The first thing to notice on this target is a lone glutamate on a helix: an acidic side chain that a binder can reach with both a hydrogen bond and flat, greasy contact. The target is a DUF2960 domain-containing protein from Photobacterium damselae, and the binder is a nanobody. Every gain, loss and tie described below is a computed estimate, and the structures are models too; nothing here has been measured.

Target sequence: MAQFQFFYKPDTLRKEITYLDPANEDFAQLKEQLLDRGYVASPYQIHAETESDALIKFRLVHKEYK

Starting nanobody: QVQLQESGGGLVMTGGSLRLSCAVSGRTRSVFAVAWFRQAPGKEREFVSGMDWINGKTYSADSVKDRFTISRDKTKNTVYLQMNSLKPEDTAVYYCAAAGRALLLLIRDPENYDYWGQGTQVTVSS

This is the structural model for those sequences.
Amino acid sequence: MAQFQFFYKPDTLRKEITYLDPANEDFAQLKEQLLDRGYVASPYQIHAETESDALIKFRLVHKEYK
Amino acid sequence: QVQLQESGGGLVMTGGSLRLSCAVSGRTRSVFAVAWFRQAPGKEREFVSGMDWINGKTYSADSVKDRFTISRDKTKNTVYLQMNSLKPEDTAVYYCAAAGRALLLLIRDPENYDYWGQGTQVTVSS
């Protein structure tokens, strides 16, 4: 079971999504790179076994854009 | 702008090994993912292996995951594809590609890549 901190771009018709492992020692540096590129951190903490499962869970808690 | 240059292709016998290199230059800080694709004569371009440059996760096509390994030298902005146990069906032009946005599972789809190298030929003879 791994933890996924999702990031997304709010102003796209097709949401651009990525994630980081919060336990990564470079987490703060990598987060800053994403924020500089217009991503925002999701408020939802996701735990899953795989990236695919994490994406499914994330989409369930995050509204789709039009 | 991002430029990609492949090298390391050639002729090898069945069961042999090759290591391909992809040198990534230009605006490398804008790169989110790098992947290898291949195209054999008369076939569509297919995903081989890719790497997310932010979270470090690697992805491989099922047909190669036990034989090919993607890796990165962060100090040289170079991505490698180590190809072992080569078979004649691995014969193709191999392309390196880079994306300027996060892809995750979309890393396998060539339409998501913004920058492409010119390709390097790999020929596996029996």

That glutamate is the target's E51. In the starting model, the binder's Y59 (CDR2) hydrogen-bonds to it and packs against it, with K57 (CDR2) and L105 (CDR3) also in contact. Next to it runs a target strand, I17 to L20, where the binder's L104 (CDR3) packs on I17, T18 and Y19, and N55 (CDR2) touches Y19. At another edge, the binder's CDR1 meets the target's R37 and Y39. Each variant below is built on the current lead, which at first is the starting nanobody.

## Variant 1: R29K

Against the current lead, R29K is predicted to leave the binder essentially unchanged. Position 29 is in CDR1, where the arginine's backbone hydrogen-bonds to the target's R37. The lysine's backbone makes the same bond. The one loss is elsewhere: the binder's N55 no longer packs on the target's Y19. A likely reason for the tie is that the main contact here comes from the backbone, and the swap also keeps the positive charge. The lead stays as it was, with R29.

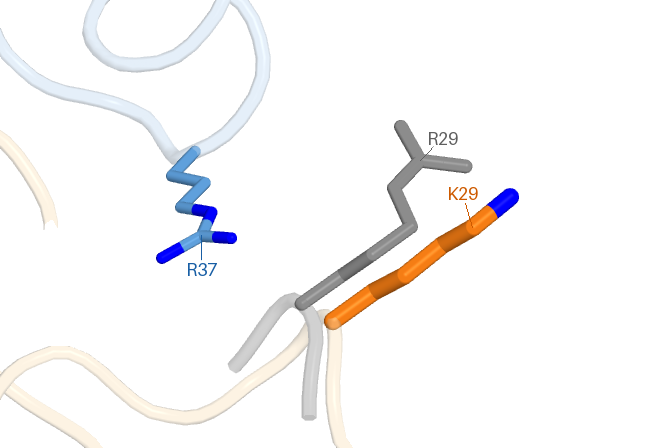
R29K in close-up, with the old side chain in gray, the new one in orange and the target's R37 in blue. The close-ups each come from a single predicted structure, whose polar contacts are dashed; the text follows the consensus of the predictions, so the two can differ.

## Variant 2: G100R

The binder bearing G100R is predicted to engage the target more tightly than the current lead does. G100, in CDR3, has no lasting contact with the target. R100 gains a hydrogen bond from its backbone to the target's R37. Around it, the binder's D52 and N55 now hydrogen-bond to T18, and A102 packs on I17, while L105 gives up its packing on E51 and S52. The new side chain itself has no listed contact, and it brings a positive charge towards an arginine, so the benefit probably comes from how the loops settle. G100R is carried forward.

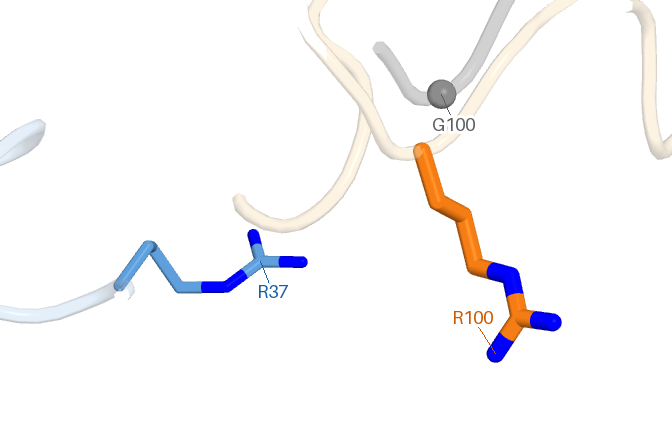
G100R in close-up, with the target's R37.

## Variant 3: A102L

In the A102L variant, the bond with the target is predicted to be far weaker than in the current lead. A102 is in CDR3, packed on the target's I17, T18 and Y39, with its backbone hydrogen-bonded to Y39. With leucine, the model finds no placement it can trust, so there are no new contacts to read. Leucine is as nonpolar as alanine but much larger, so size is the likely problem. A102 stays.

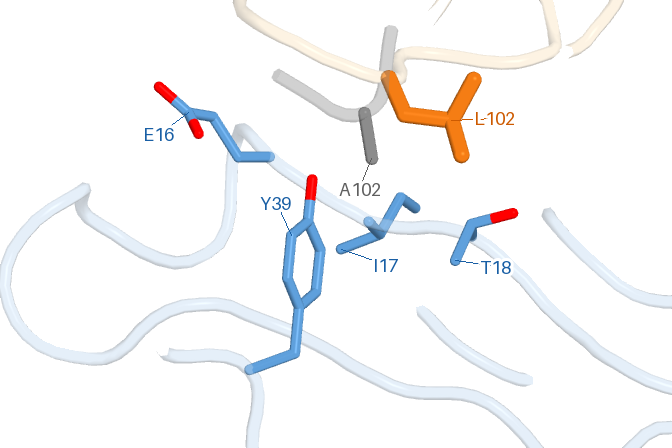
A102L in close-up, with the target's E16, I17, T18 and Y39.

## Variant 4: R101F

Against the current lead, R101F is predicted to leave a much poorer binder. R101, in CDR3, lies against the target's E16, a pairing of opposite charges. The phenylalanine variant has no reliable modelled pose, so its contacts can't be compared. The plain inference is that an aromatic ring offers E16 no positive charge, which makes it a poor substitute beside an acid. R101 stays.

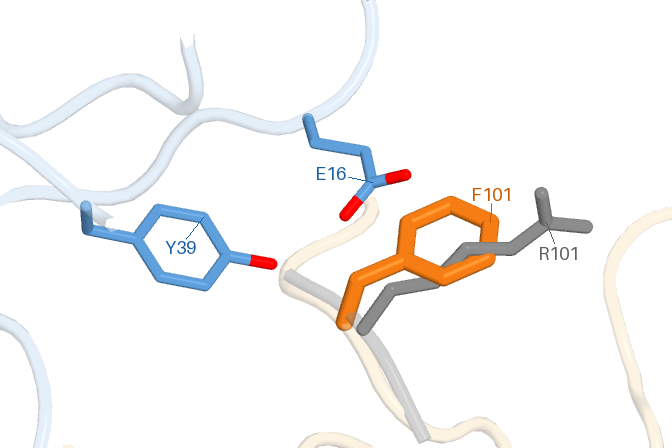
R101F in close-up, the variant laid onto the earlier design's pose, with the target's E16 and Y39.

## Variant 5: N55T with R100G

The binder bearing N55T and R100G is predicted to engage the target far less tightly than the current lead does. In the lead, the side chain of N55 (CDR2) hydrogen-bonds to T18 and to the backbone of Y19, and also packs on Y19. R100 (CDR3) supplies the backbone bond to R37. The double variant has no dependable pose. R100G undoes an earlier gain, so it may well contribute, but the drop can't be divided between the two changes. Neither is kept.

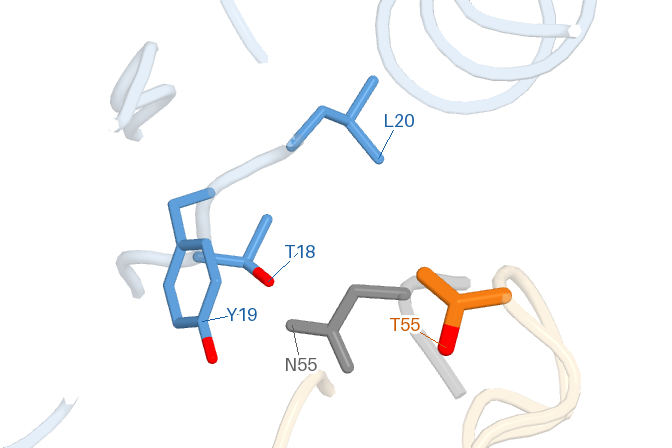
N55T in close-up, with the target's T18, Y19 and L20.

## Variant 6: A102S

In the A102S variant, the bond with the target is predicted to be weaker than in the current lead. Where A102 packs on I17, T18 and Y39 and bonds to Y39 through its backbone, S102 touches only T18, by packing and a hydrogen bond. Elsewhere, the binder's D52 and N55 lose their hydrogen bonds to T18, and R100 loses its bond to R37; L105 gains packing on S52. Serine is nearly as small as alanine, so polarity is the likelier culprit: one new hydrogen bond seems not to repay the contacts lost. A102 stays.

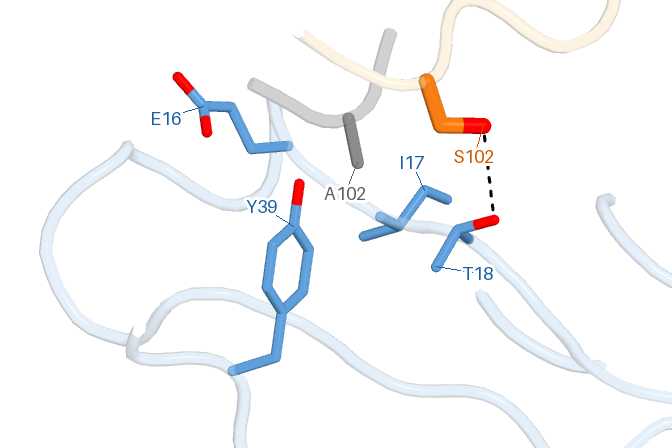
A102S in close-up, with the target's E16, I17, T18 and Y39.

## Variant 7: R29T with Y59K

Against the current lead, R29T and Y59K together are predicted to leave a much poorer binder. R29 (CDR1) only grazes the target's Q33 and R37 at this stage, whereas Y59 (CDR2) both hydrogen-bonds to E51 and packs on it. The variant has no trustworthy pose. Lysine could in principle pair with the acidic E51, but it lacks tyrosine's aromatic ring, and that may matter here. Since the two changes came together, this remains a suspicion. Both are dropped.

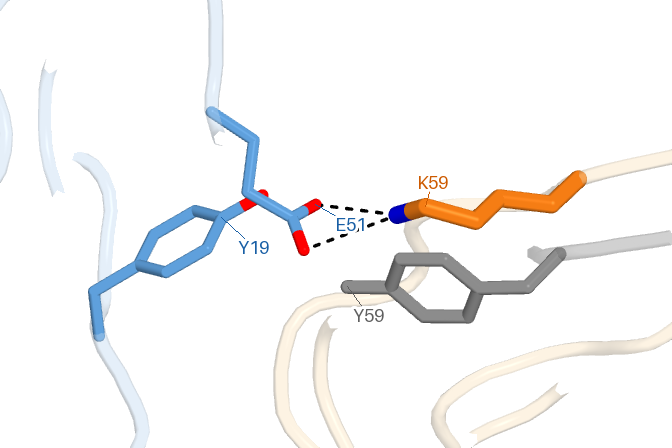
Y59K in close-up, with the target's Y19 and E51.

## Variant 8: N55V

The binder bearing N55V is predicted to engage the target far less tightly than the current lead does. This time position 55 changes alone. N55 hydrogen-bonds to T18 and to the backbone of Y19, and packs on Y19. Valine is of similar bulk, but its side chain can't hydrogen-bond at all, which is the likely reason for the fall. The model gives no firm pose, so the lost bonds are inferred rather than seen. N55 stays.

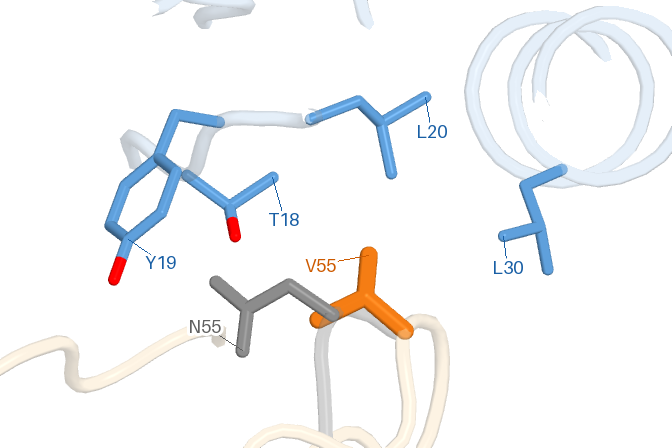
N55V in close-up, with the target's T18, Y19, L20 and L30.

## Variant 9: S30Y

In the S30Y variant, the bond with the target is predicted to be far stronger than in the current lead. S30, in CDR1, just brushes the target's R37. Y30 packs on Q33, D36 and R37 and hydrogen-bonds to D36. Its neighbor R29 now packs on Q33 and forms a salt bridge with D36, and the framework residue K74 forms one with D26. The backbone bond from R100 to R37 is lost. The likely gain is a large aromatic side chain with a hydroxyl, covering a helix face that serine is too short to cover. S30Y is carried forward.

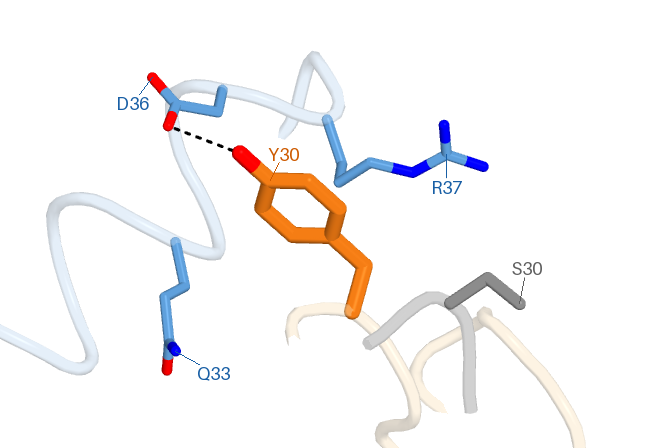
S30Y in close-up, with the target's Q33, D36 and R37.

## Variant 10: I54G

Against the current lead, I54G is predicted to leave a much poorer binder. I54, in CDR2, packs on the target's T18, L20 and L34, a largely greasy patch between strand and helix. Glycine has no side chain to fill that space, which probably explains the loss, though the model offers no confident placement to confirm it. I54 stays.

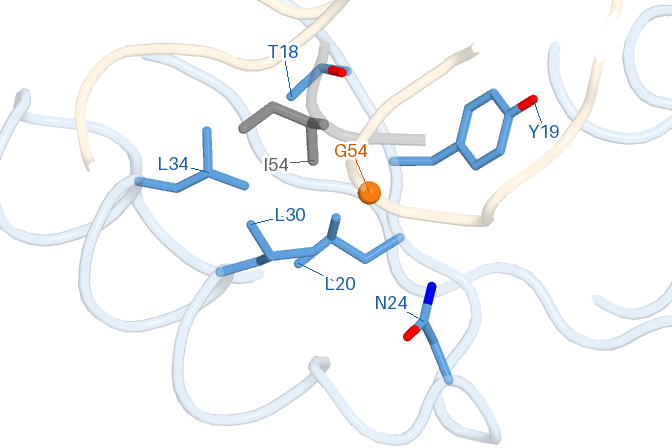
I54G in close-up, with the target's T18, Y19, L20, N24, L30 and L34.

## Variant 11: Y30L with L104F

The binder bearing Y30L and L104F is predicted to engage the target far less tightly than the current lead does. L30 retains only a glancing touch on R37, losing Y30's packing on Q33 and D36 and its hydrogen bond to D36. R29 loses its contacts with Q33 and its salt bridge with D36. In CDR3, F104 still has plenty to touch: it keeps I17, Y19 and L55, adds the target's F6 and E51, and loses T18 and a backbone bond with I17. The visible damage is mostly around position 30, where leucine has neither ring nor hydroxyl, but the pair doesn't prove that L104F is harmless. Both are dropped.

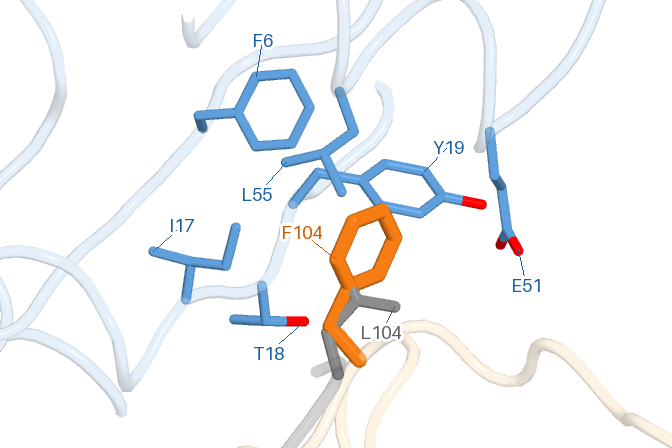
L104F in close-up, with the target's F6, I17, T18, Y19, E51 and L55.

## Variant 12: L104M

In the L104M variant, the bond with the target is predicted to be about as strong as in the current lead. M104 keeps the leucine's packing on I17, T18, Y19 and L55 and adds F6 and E51, but loses the backbone-to-backbone hydrogen bond with I17. Methionine is also nonpolar and close to leucine in size, which fits a tie. The lead keeps L104.

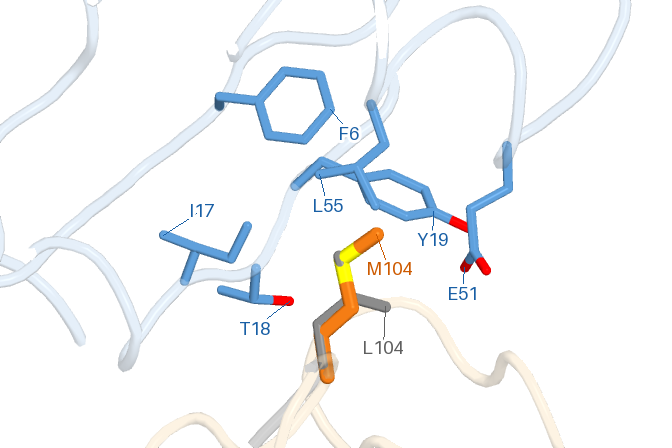
L104M in close-up, with the target's F6, I17, T18, Y19, E51 and L55.

## Variant 13: Y30S with L106G

Against the current lead, Y30S and L106G together are predicted to leave a much poorer binder. S30 goes back to grazing R37, and R29 again loses its salt bridge with D36 and its contacts with Q33, regaining only a backbone bond to R37. In CDR3, L106 gives up its packing on the target's K15, and G106 finds no lasting contact. Y30S simply reverses the S30Y change, so a large loss is expected from that alone; what L106G adds can't be told. Neither is kept.

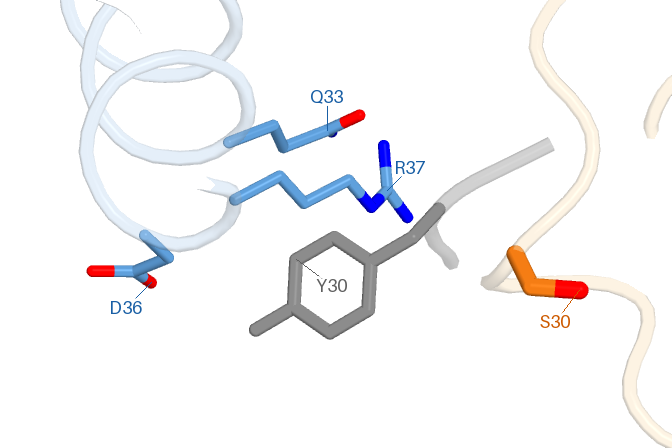
Y30S in close-up, with the target's Q33, D36 and R37.

## Variant 14: Y30S with N55T

The binder bearing Y30S and N55T is predicted to engage the target far less tightly than the current lead does. At stake are Y30's contacts with Q33, D36 and R37, and N55's hydrogen bond to T18 and packing on Y19. No reliable pose emerges. Again, the return to serine is enough to expect a big drop, so this says little about threonine at 55, which could still hydrogen-bond through its hydroxyl. Y30 and N55 both stay.

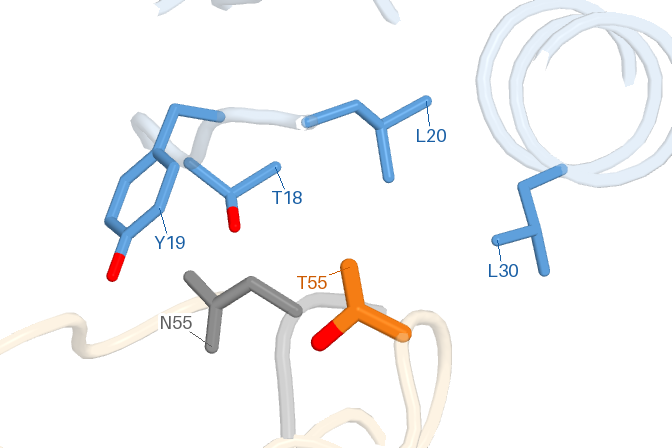
N55T in close-up, with the target's T18, Y19, L20 and L30.

## Variant 15: W53T with L103I

In the W53T and L103I variant, the bond with the target is predicted to be stronger than in the current lead. The contacts don't explain why. Position 53 (CDR2) has no steady contact with either residue, and position 103 (CDR3) just brushes I17 with either one. The listed changes are losses: R29's backbone bond to Q33, and L104's packing on I17 and backbone bond with it. The gain can't be assigned to either change, so both are carried forward as a pair.

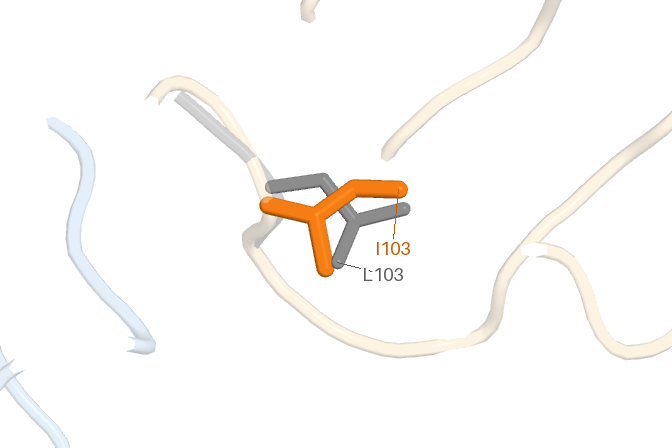
L103I in close-up, with no target residue near enough to be drawn.

## Variant 16: I54V

Against the current lead, I54V is predicted to leave the binder more or less unchanged. V54 packs on the same T18, L20 and L34 as I54 does. The one recorded loss is at a distance, a salt bridge between the binder's R29 and the target's E32. Valine is slightly smaller but just as nonpolar, so it probably still fills the patch that glycine would leave empty. The lead keeps I54.

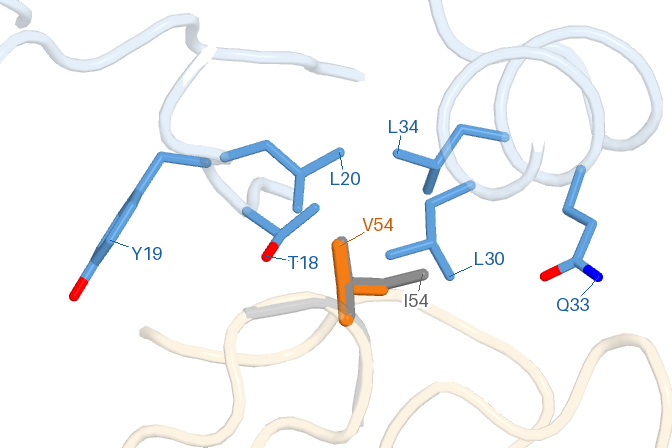
I54V in close-up, with the target's T18, Y19, L20, L30, Q33 and L34.

## Variant 17: A102G

The binder bearing A102G is predicted to engage the target less tightly than the current lead does. G102 keeps both backbone hydrogen bonds, to I17 and Y39, but loses the packing on I17, T18 and Y39. L104 regains its contacts with I17, while R29 loses its salt bridge with E32. The missing methyl group is the likely cause: small as it is, it touches three target residues. A102 stays.

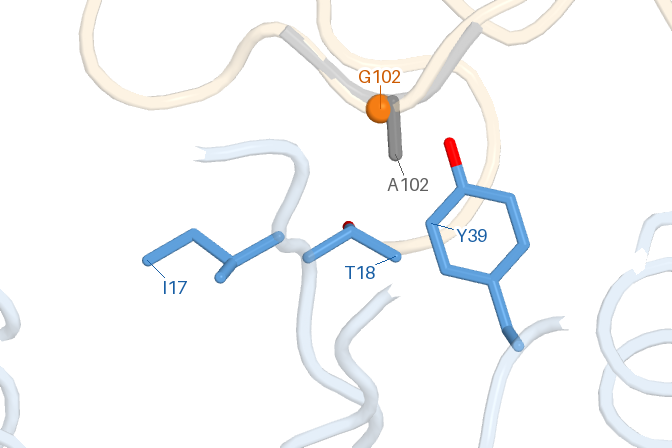
A102G in close-up, with the target's I17, T18 and Y39.

## Variant 18: F32Y with Y59G

In the F32Y and Y59G variant, the bond with the target is predicted to be far weaker than in the current lead. Y32 (CDR1) keeps all of F32's packing, on Q33, L34, R37 and Y39, and adds a hydrogen bond to the backbone of Q33. G59 loses everything Y59 had on E51, though K57 steps in with a salt bridge to that glutamate. R29 also loses its salt bridges with E32 and D36. The contacts point towards Y59G as the more damaging change, but the pair can't settle it. Neither is kept.

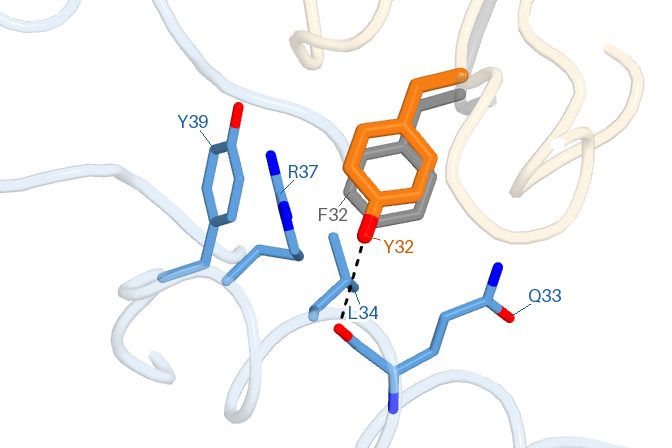
F32Y in close-up, with the target's Q33, L34, R37 and Y39.

## What this target wants

The best design overall is the lead from variant 15, which carries G100R, S30Y, W53T and L103I. It is predicted to bind far better than the starting nanobody.

Final nanobody: QVQLQESGGGLVMTGGSLRLSCAVSGRTRYVFAVAWFRQAPGKEREFVSGMDTINGKTYSADSVKDRFTISRDKTKNTVYLQMNSLKPEDTAVYYCAAARRAILLLIRDPENYDYWGQGTQVTVSS

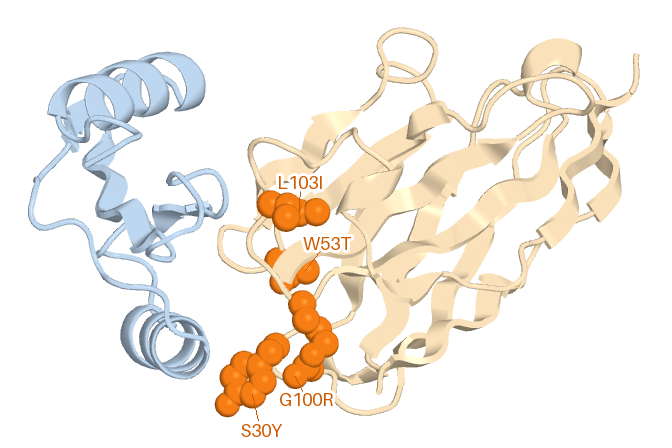
The whole final complex, with the target in pale blue, the binder in pale orange and the side chains that differ from the start as orange spheres.

On the target's helix around Q33, D36 and R37, the predictions favor a large aromatic residue with a hydroxyl at position 30 of the binder. Serine there is clearly worse, and leucine fares badly in the one pair that includes it. An arginine at 29 complements the acidic E32 and D36 in the final model; lysine ties with it, but that was tested before Y30 arrived.

Along the strand, position 102 wants something small and nonpolar. Alanine beats glycine, serine and leucine, so avoid losing the methyl, adding polarity or adding bulk. Position 54 wants a branched greasy side chain: isoleucine and valine tie, and glycine fails. Position 55 favors asparagine, whose side chain bonds to T18 and the backbone of Y19; valine fails alone, while threonine has only been seen in losing pairs. Position 104 accepts leucine or methionine, with phenylalanine unresolved.

For charge, keep R101 opposite E16, where phenylalanine does badly. Y59 looks well matched to E51, since both variants that remove it do much worse, though each carries a second change. R100 helps when introduced, yet it ends up near the target's R37 with the same charge, so it is a position to treat with care. The W53T and L103I pair is favored without a visible reason, and is best taken as a prediction rather than a rule.